# A minibinder interface on a HEAT repeat-containing protein

The target was a HEAT repeat-containing protein from Methylobacteriaceae, possibly a single domain of it. Its site was a mostly helical surface, where alanine, leucine and valine side chains lay among several arginines.

Target sequence: MIRPADAFGPWAANITPSERTARLRAMQAIARLSCGPRSDTLCALLRLAETDPDTLEAAAAALARLEPLDYRRVLASYAQVHRPGLSVRSGPRRRTH

Starting 63-residue minibinder: MEEKEKRRQFKKSIIKFIKKNISPDITPEDWKEFVANLKSYLEEMGIPDEEIAEILEEIAKQR

A model of the two together, with the target as the first chain:
């Protein structure tokens, strides 16, 4: 299951600039692959957001304006490509013996 | 668990995923942007250049 924080991954507040750039590039790659030309606006804004954090809000709006199937594809794909298993955190497991 | 094995499984997953998700509407320009962004992402993740080249070569076969 994709958590909301993972759905807006490049927008997370507590990540390093390097991590944010990686997330932006991952989402650009996925959008180009999955949506082709329909992702032109989104990808342009994601690219600008790499150097201009004020663009992040506009990029989020562009993601939300994708056709519903494209939107779902991008989010599901992003969760698998960027951080398989990292979006789910389990606490320490206690021994049951 | 070995870091090398985790990286190998990650590479397999990415290649399988890409093969299944290529948009029928993708243009040569979209493909170029996809490859460039994927390369940059892998670099940011700290994947060695040699392994990145292997991944990109395999992906190029899908086009």
């Amino acid at each position: 299951m994709i958590r909301p924080a993972d759905a807006f991954g490049p927008w997370a507040a507590n990540i390093t600039p390097s991590e944010r750039t990686a997330r932006l590039r991952a989402m650009q790659a996925i959008a180009r692959l999955s949506c082709g030309p329909r992702s032109d606006t989104l990808c342009a804004l994601l690219r600008l957001a790499e150097t201009d954090p004020d663009t992040l809000e506009a990029a989020a709006a562009a993601l939300a304006r994708l056709e519903p199937l494209d939107y779902r594809r991008v989010l599901a794909s992003y969760a698998q490509v960027h951080r398989p298993g990292l979006s789910v955190r389990s606490g320490p497991r206690r021994r049951t013996h | 668990m070995e870091e090398k094995e985790k990286r190998r499984q990650f590479k397999k997953s990415i290649i399988k995923f890409i093969k299944k998700n290529i948009s029928p509407d993708i243009t040569p320009e979209d493909w170029k942007e996809f490859v460039a962004n994927l390369k940059s992402y892998l670099e940011e993740m700290g994947i060695p250049d040699e392994e990145i080249a292997e991944i990109l070569e395999e992906i190029a076969k899908q086009r």

All structures and binding outcomes described here came from computational prediction, and none was measured. Each mutant was made from the running best, initially the starting design. Residues belong to the binder unless marked as the target's.

## The hydrophobic contacts at target Leu33 and Val81

The first mutant combined Phe17Trp, Ser23Gly and Tyr41Arg. Phe17, in helix 1, had rested on target Ser77 and Val81, and loop residue Ser23 had shared a backbone hydrogen bond with target Leu33. Tyr41, in helix 2, had met target Ala22, Arg25, Ala26 and Val81. Predicted affinity decreased sharply, and the binder could not be placed reliably. A positive charge beside target Arg25 or a looser loop may have contributed, but the swaps were not separated.

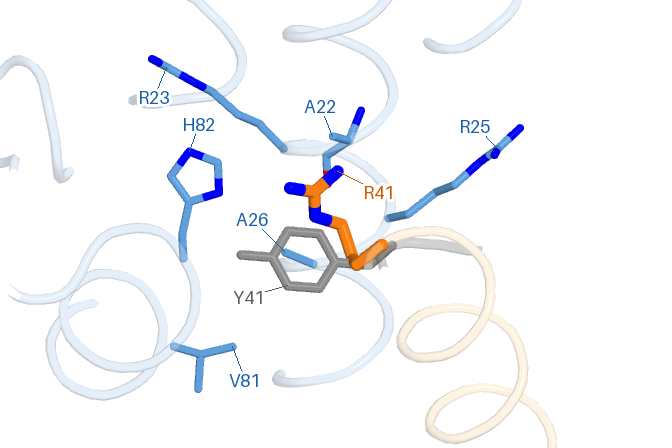
Tyr41Arg laid onto the earlier pose near target Ala22, Arg25, Ala26 and Val81, with the old side chain gray, the new one orange and target residues blue. Throughout, dashed lines are the polar contacts of just the one model drawn; the discussion ignores those that don't recur across predictions.

Phe34Ile replaced a helix 2 ring that lay against target Ala29 and Leu33. Predicted affinity was essentially unchanged, and the swap was not kept. Isoleucine touched target Arg32 and Leu33, suggesting that another hydrophobic side chain could serve here.

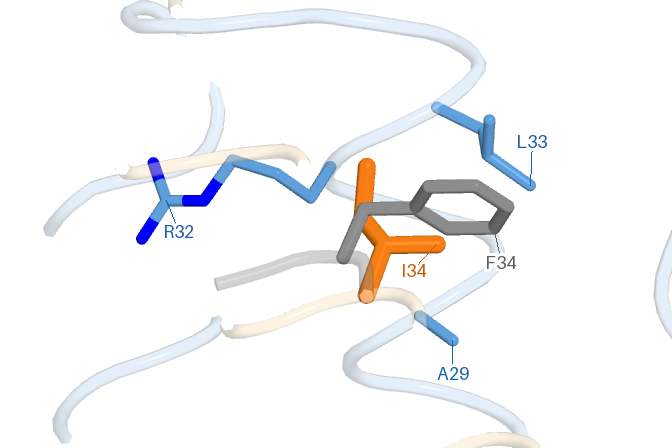
Phe34Ile beside target Ala29, Arg32 and Leu33.

Trp31Ile altered a helix 2 residue that only grazed target Leu33. It was predicted to destabilize the complex, and no dependable binding arrangement emerged. So slight a contact hardly explained the loss; the tryptophan may have supported the binder's own fold.

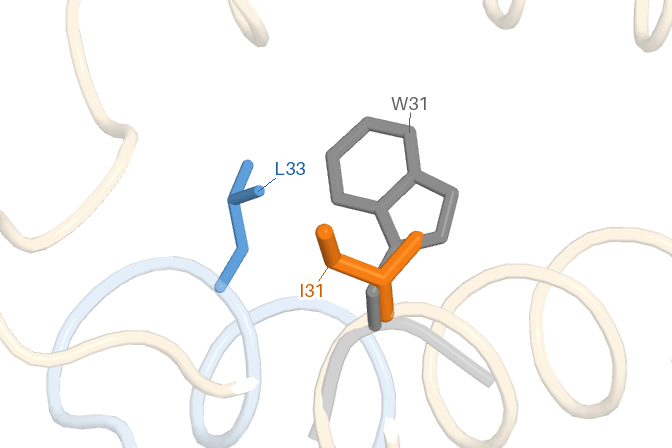
Trp31Ile near target Leu33.

Ile18Val shortened a helix 1 side chain that also faced target Leu33, packing against it. Predicted affinity increased, making this the running best. Valine kept the contact, and Ser23 now reached target Cys35. The smaller residue perhaps let the neighboring loop settle more closely.

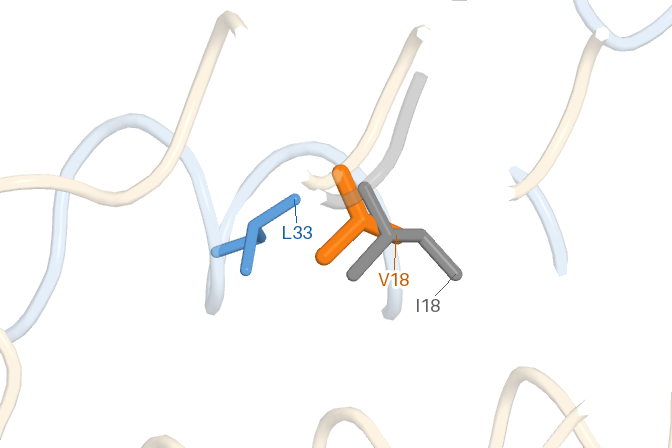
Ile18Val against target Leu33.

## Helix 2 and its surroundings

Glu2Tyr came with Tyr41Met. Glu2 had no lasting target contact, while Tyr41 touched target Ala22, Ala26 and Val81 and hydrogen-bonded to that valine's backbone. The pair was predicted to destabilize the complex greatly. Tyr2 stayed off the interface, and Met41 met target Arg25, Ala26 and Val81 without the hydrogen bond. Losing the ring and its hydroxyl was a plausible cause, though not an isolated one.

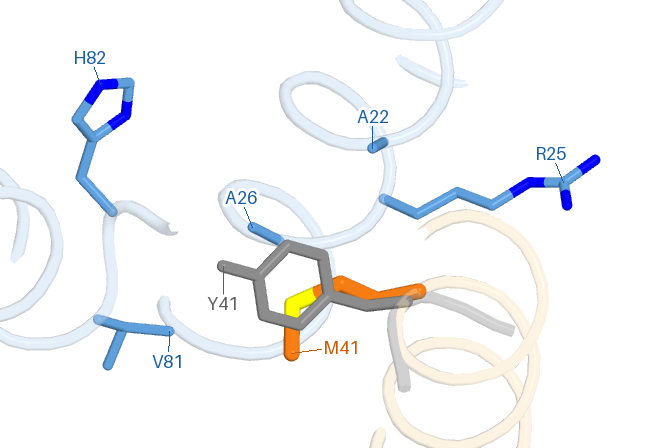
Tyr41Met among target Ala22, Arg25, Ala26, Val81 and His82.

The next mutant carried Phe34Leu, Asn37Ser and Ile47Phe. Phe34 had covered target Ala29 and Leu33, Asn37 had touched target Gln28 and Ala29, and loop residue Ile47 had no steady partner on the target. Predicted affinity decreased steeply, leaving the binder's position uncertain. Shrinking two neighboring interface residues may have loosened the packing, although Phe47 could also have disturbed the fold.

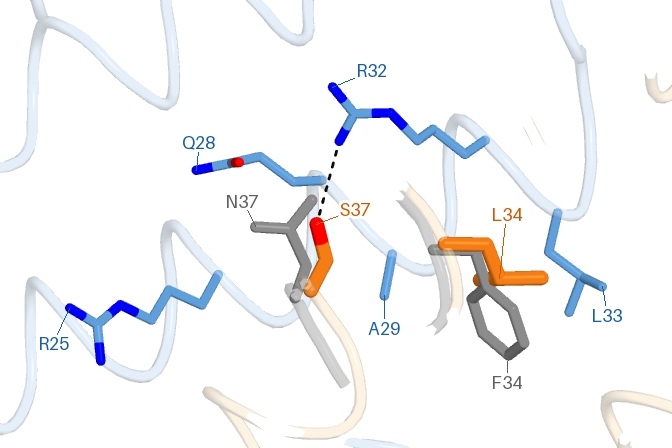
Asn37Ser and Phe34Leu with target Arg25, Gln28, Ala29, Arg32 and Leu33.

Asp30Gln and Ser40Val were made together. Asp30 had touched target Gly36 and formed a salt bridge with target Arg32, while sitting near the like charge of target Asp40. Ser40 had leaned on target Arg25. The swaps were predicted to stabilize the complex, and both joined the running best. Gln30 lay against target Arg32, Gly36 and Pro37, Val40 stayed on target Arg25, and Glu33 took up a salt bridge with target Arg32. Relief of charge repulsion and better nonpolar packing were both possible reasons.

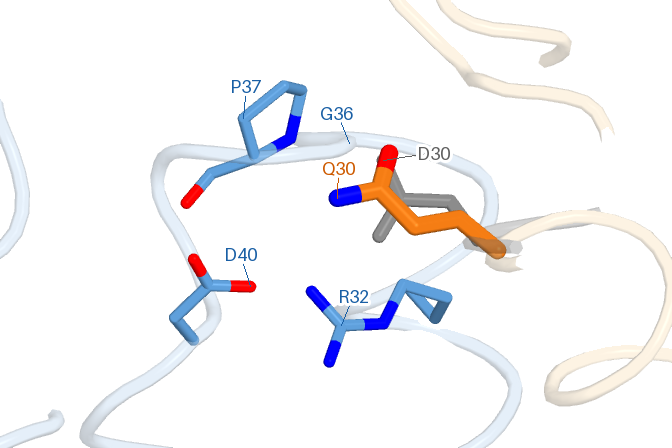
Asp30Gln near target Arg32, Gly36, Pro37 and Asp40.

Tyr41Phe was paired with Glu44Phe. In the running best, Tyr41 now hydrogen-bonded to target His82, while Glu44 hydrogen-bonded to target Ser18 and touched target Thr21 and Ala22. Predicted affinity decreased. The phenylalanines preserved much of the packing but neither hydrogen bond, so a lost polar contact may have been responsible.

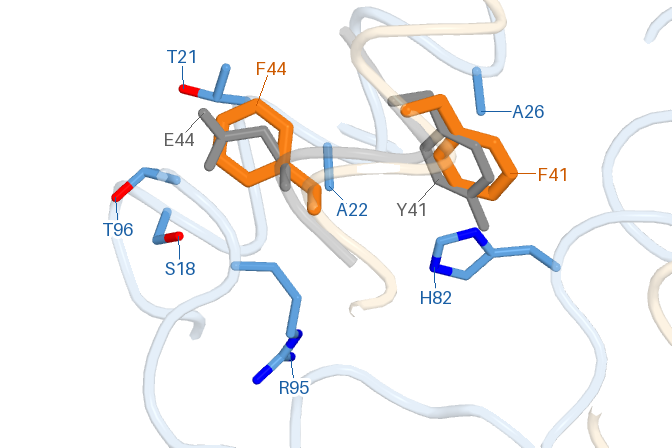
Tyr41Phe and Glu44Phe with target Ser18, Thr21, Ala22, Ala26 and His82.

Lys16Arg, on the neighboring helix 1, changed a residue without a persistent target contact. Predicted affinity held about level, and lysine stayed. Arginine merely brushed target Gln80, probably too little to matter.

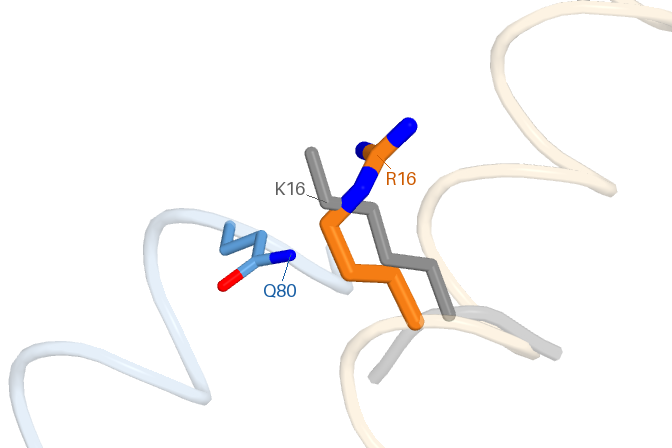
Lys16Arg near target Gln80.

Tyr41Phe was then tried alone, where tyrosine touched target Ala22, Ala26 and Val81 and bonded to target His82. The swap was predicted to destabilize the complex. The ring still met target Ala26, Val81 and His82, but the hydrogen bond disappeared, as did the contacts of Ile26 with target Leu33 and Met45 with target His82. The hydroxyl appeared useful in this background.

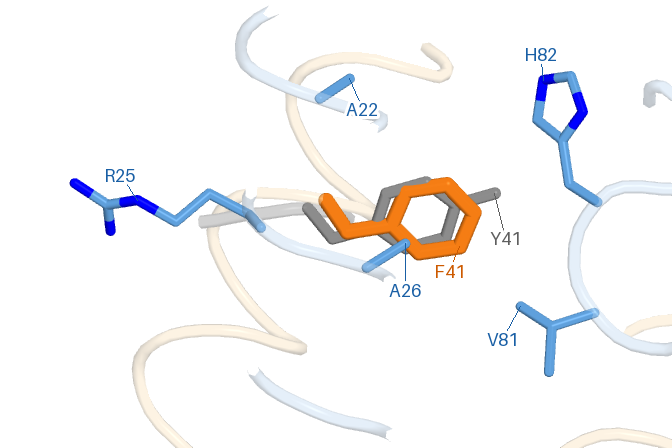
Tyr41Phe among target Ala22, Arg25, Ala26, Val81 and His82.

Asn37Asp put a charge where asparagine had touched target Arg25, Gln28 and Ala29 and hydrogen-bonded to target Arg47. Predicted affinity decreased greatly, even though aspartate formed salt bridges with target Arg25, Arg32 and Arg47. Those pairings did not explain the result. Partly burying a carboxylate may have cost more than they returned, and elsewhere Ser23 lost target Cys35 and Phe34 lost target Arg32.

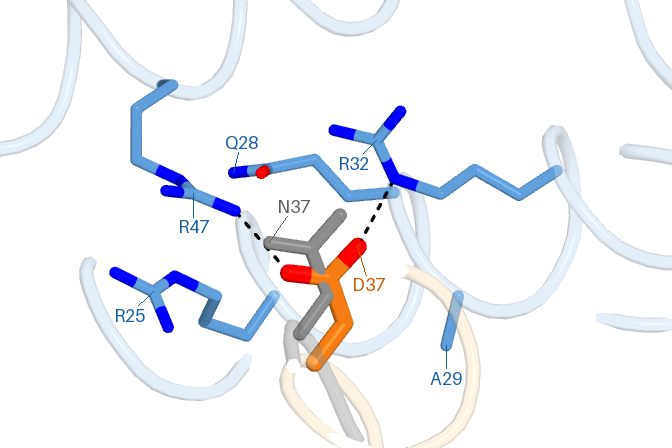
Asn37Asp with target Arg25, Gln28, Ala29, Arg32 and Arg47.

Met45Lys replaced a side chain resting on target His82. It was predicted to destabilize the complex. Lysine formed a salt bridge with target Glu19, while the Tyr41 hydrogen bond moved from target His82 to the backbone of target Val81. The new charge pair apparently did not compensate for the contacts lost at the histidine.

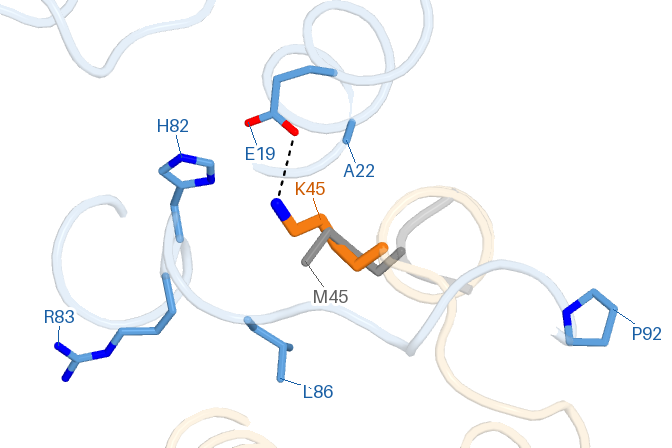
Met45Lys near target Glu19, Ala22 and His82.

## The face along target Ser77, Gln80 and Val81

Ser13Met, Phe17Leu and Tyr41Phe came in one mutant. Ser13 had only skimmed target Gln80, Phe17 had spanned target Ile30, Leu33, Ser77 and Val81, and Tyr41 had hydrogen-bonded to target His82. Predicted affinity increased, and all three swaps entered the running best.

Met13 lay on target Gln80 and Val81, Leu17 on target Ser77 and Gln80, and Phe41 on target Ala22, Ala26 and Val81. Asn21 also reached target Leu33, and Asn37 gained a hydrogen bond to target Arg25. Since Tyr41Phe alone had been unfavorable, the gain probably depended on repacking helix 1, though neither swap there could be credited individually.

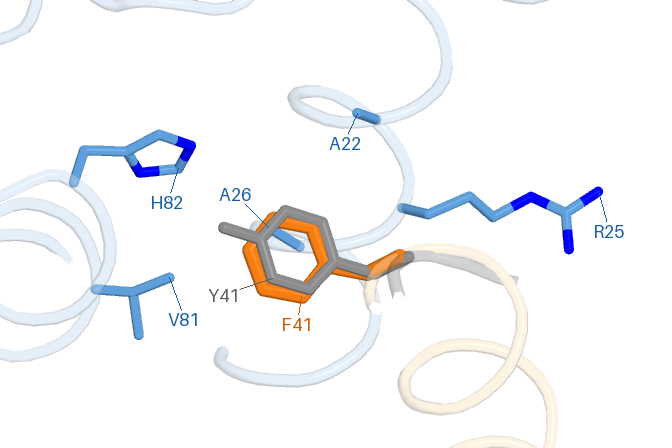
Tyr41Phe, one of this mutant's swaps, with target Ala22, Arg25, Ala26, Val81 and His82.

Leu17Thr put a smaller, polar residue where leucine met target Ser77 and Gln80. Predicted affinity decreased. Threonine kept only the serine contact, and Asn21 left target Leu33 to hydrogen-bond with target Ser77. Threonine likely filled the space poorly, and it is also less suited to a helix.

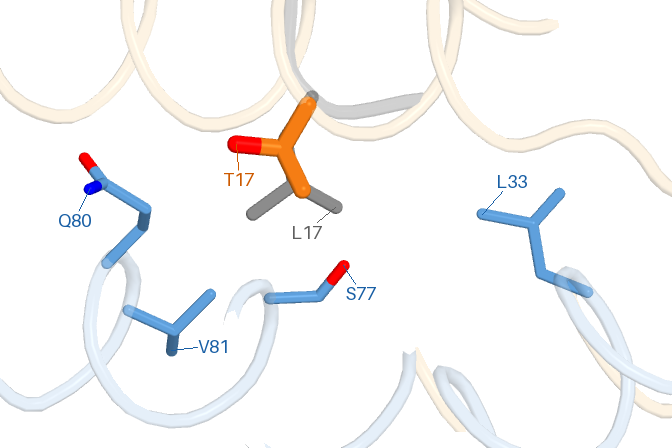
Leu17Thr beside target Leu33, Ser77, Gln80 and Val81.

Another mutant combined Ile14Leu, Leu17Phe and Gln30Ala. Ile14 had lightly touched target Val81, Leu17 had met target Ser77 and Gln80, and Gln30 had covered target Arg32, Gly36 and Pro37. The combination was predicted to destabilize the complex severely. Phe17 regained its earlier contacts, but Leu14 made no steady one and Ala30 scarcely reached target Arg32. Asn21, Ser23 and Asp25 also lost packing, suggesting a poorer fit around the loop that could not be traced to one swap.

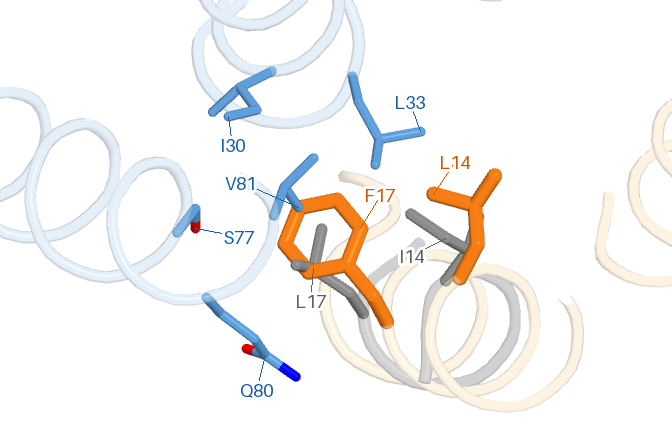
Leu17Phe and Ile14Leu with target Ile30, Leu33, Ser77, Gln80 and Val81.

Ile15Leu accompanied Glu44Phe. Ile15 had no regular target contact, while Glu44 bonded to target Ser18 and touched target Thr21 and Ala22. Predicted affinity barely moved, and neither swap was kept. Leu15 remained off the interface, and Phe44 met target Ser18, Ala22 and Val88, perhaps trading the hydrogen bond for packing of similar value.

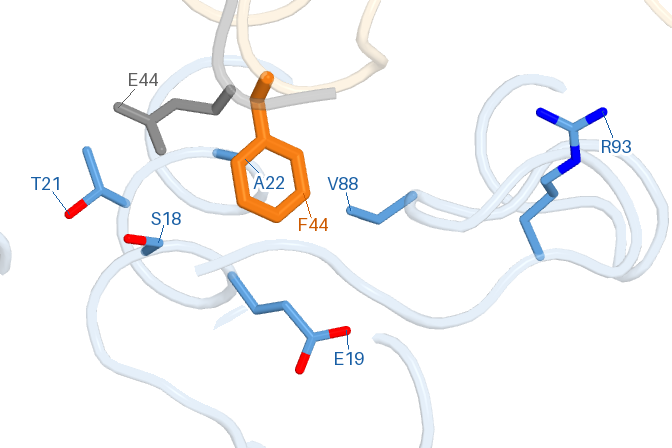
Glu44Phe near target Ser18, Thr21, Ala22 and Val88.

Leu17Trp enlarged the side chain lying on target Ser77 and Gln80. It was predicted to destabilize the complex. Tryptophan reached target Ile30, Leu33, Ser77 and Val81 and hydrogen-bonded to the serine, but Asn37 lost its bond to target Arg25. Its bulk may have shifted the rest of the interface. Like threonine, it also failed to keep the contact with target Gln80.

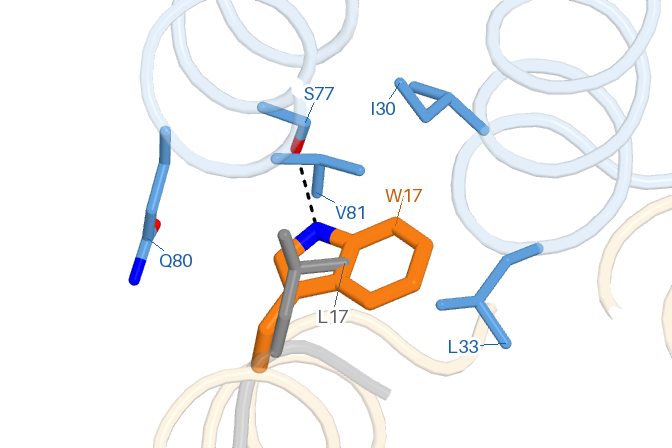
Leu17Trp among target Ile30, Leu33, Ser77, Gln80 and Val81.

## The rim and outer surface

Val35Lys and Ala60Glu added charges in helices 2 and 3, at positions with no sustained target contact. Predicted affinity stayed about the same, and the running best was retained. Neither new residue engaged the target, which probably explained the tolerance.

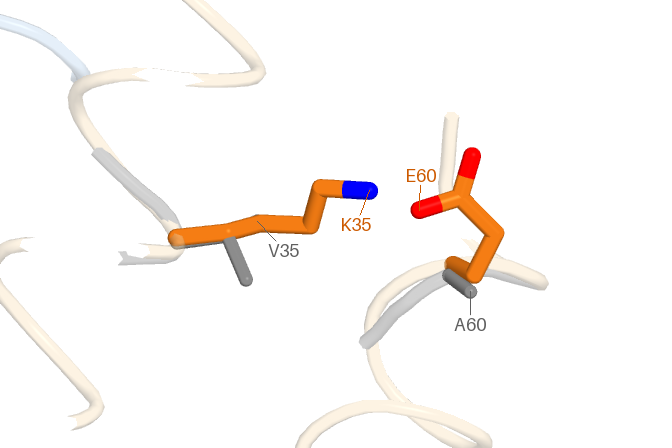
Val35Lys and Ala60Glu, with no target residue close enough to draw.

Met45Lys was combined with Ile47Thr. Met45 now rested on target Ser87, and Ile47 remained off the interface. Predicted affinity showed little change, so neither swap was adopted. Lys45 again paired with target Glu19, while Thr47 found no steady partner. Lysine may have cost less here because Met45 and Phe41 had no contacts with target His82 to lose, although an effect of Thr47 could not be excluded.

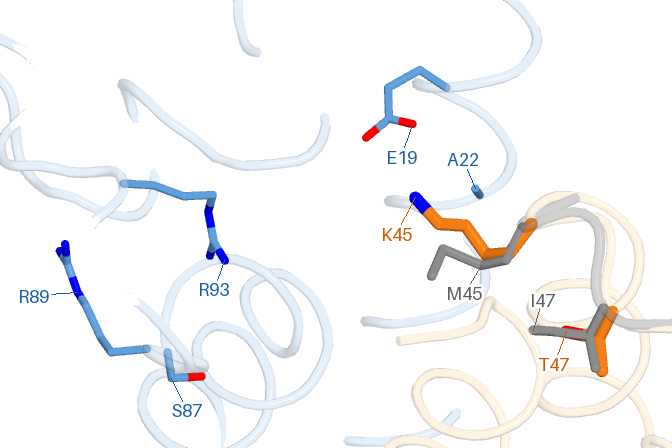
Met45Lys and Ile47Thr with target Glu19, Ala22 and Ser87.

## The whole interface

The best design overall carried Ser13Met, Phe17Leu, Ile18Val, Asp30Gln, Ser40Val and Tyr41Phe. Its predicted affinity had increased greatly over the start, and its interface was modelled with confidence.

Final sequence: MEEKEKRRQFKKMIIKLVKKNISPDITPEQWKEFVANLKVFLEEMGIPDEEIAEILEEIAKQR

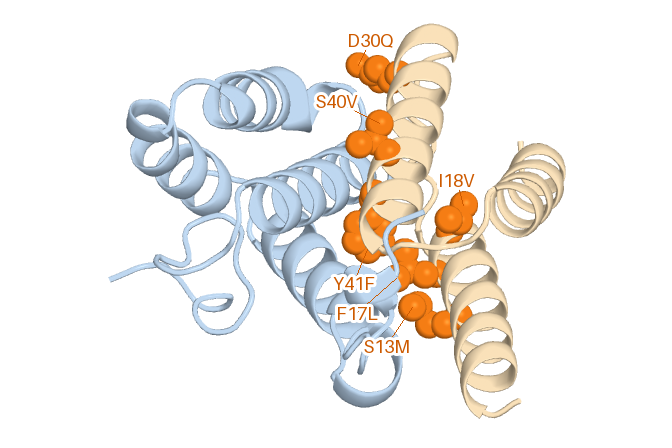
The final complex, with the target pale blue, the binder pale orange and side chains that differ from the start as orange spheres.

The predictions favored hydrophobic cover of two target patches. Val18, Ile22 and Phe34 surrounded target Leu33, whose backbone bonded to that of Ser23. Met13 and Leu17 covered the stretch from target Ser77 to Val81, with medium-sized leucine preferred over threonine or tryptophan. Position 41 did best with an aromatic ring against target Ala22, Ala26 and Val81. Tyrosine beat phenylalanine in the only direct comparison, and was never tried alongside Met13 and Leu17.

Along the target's arginines, the favored design placed neutral amides at positions 30 and 37, Glu33 against target Arg32, and Val40 against target Arg25. Position 44 and the outer surface appeared more tolerant. The predictions argued against aspartate at 37, isoleucine in place of Trp31, and lysine at 45 when it displaced a contact with target His82. They favored side chains that fitted the site over those that simply added bulk or salt bridges.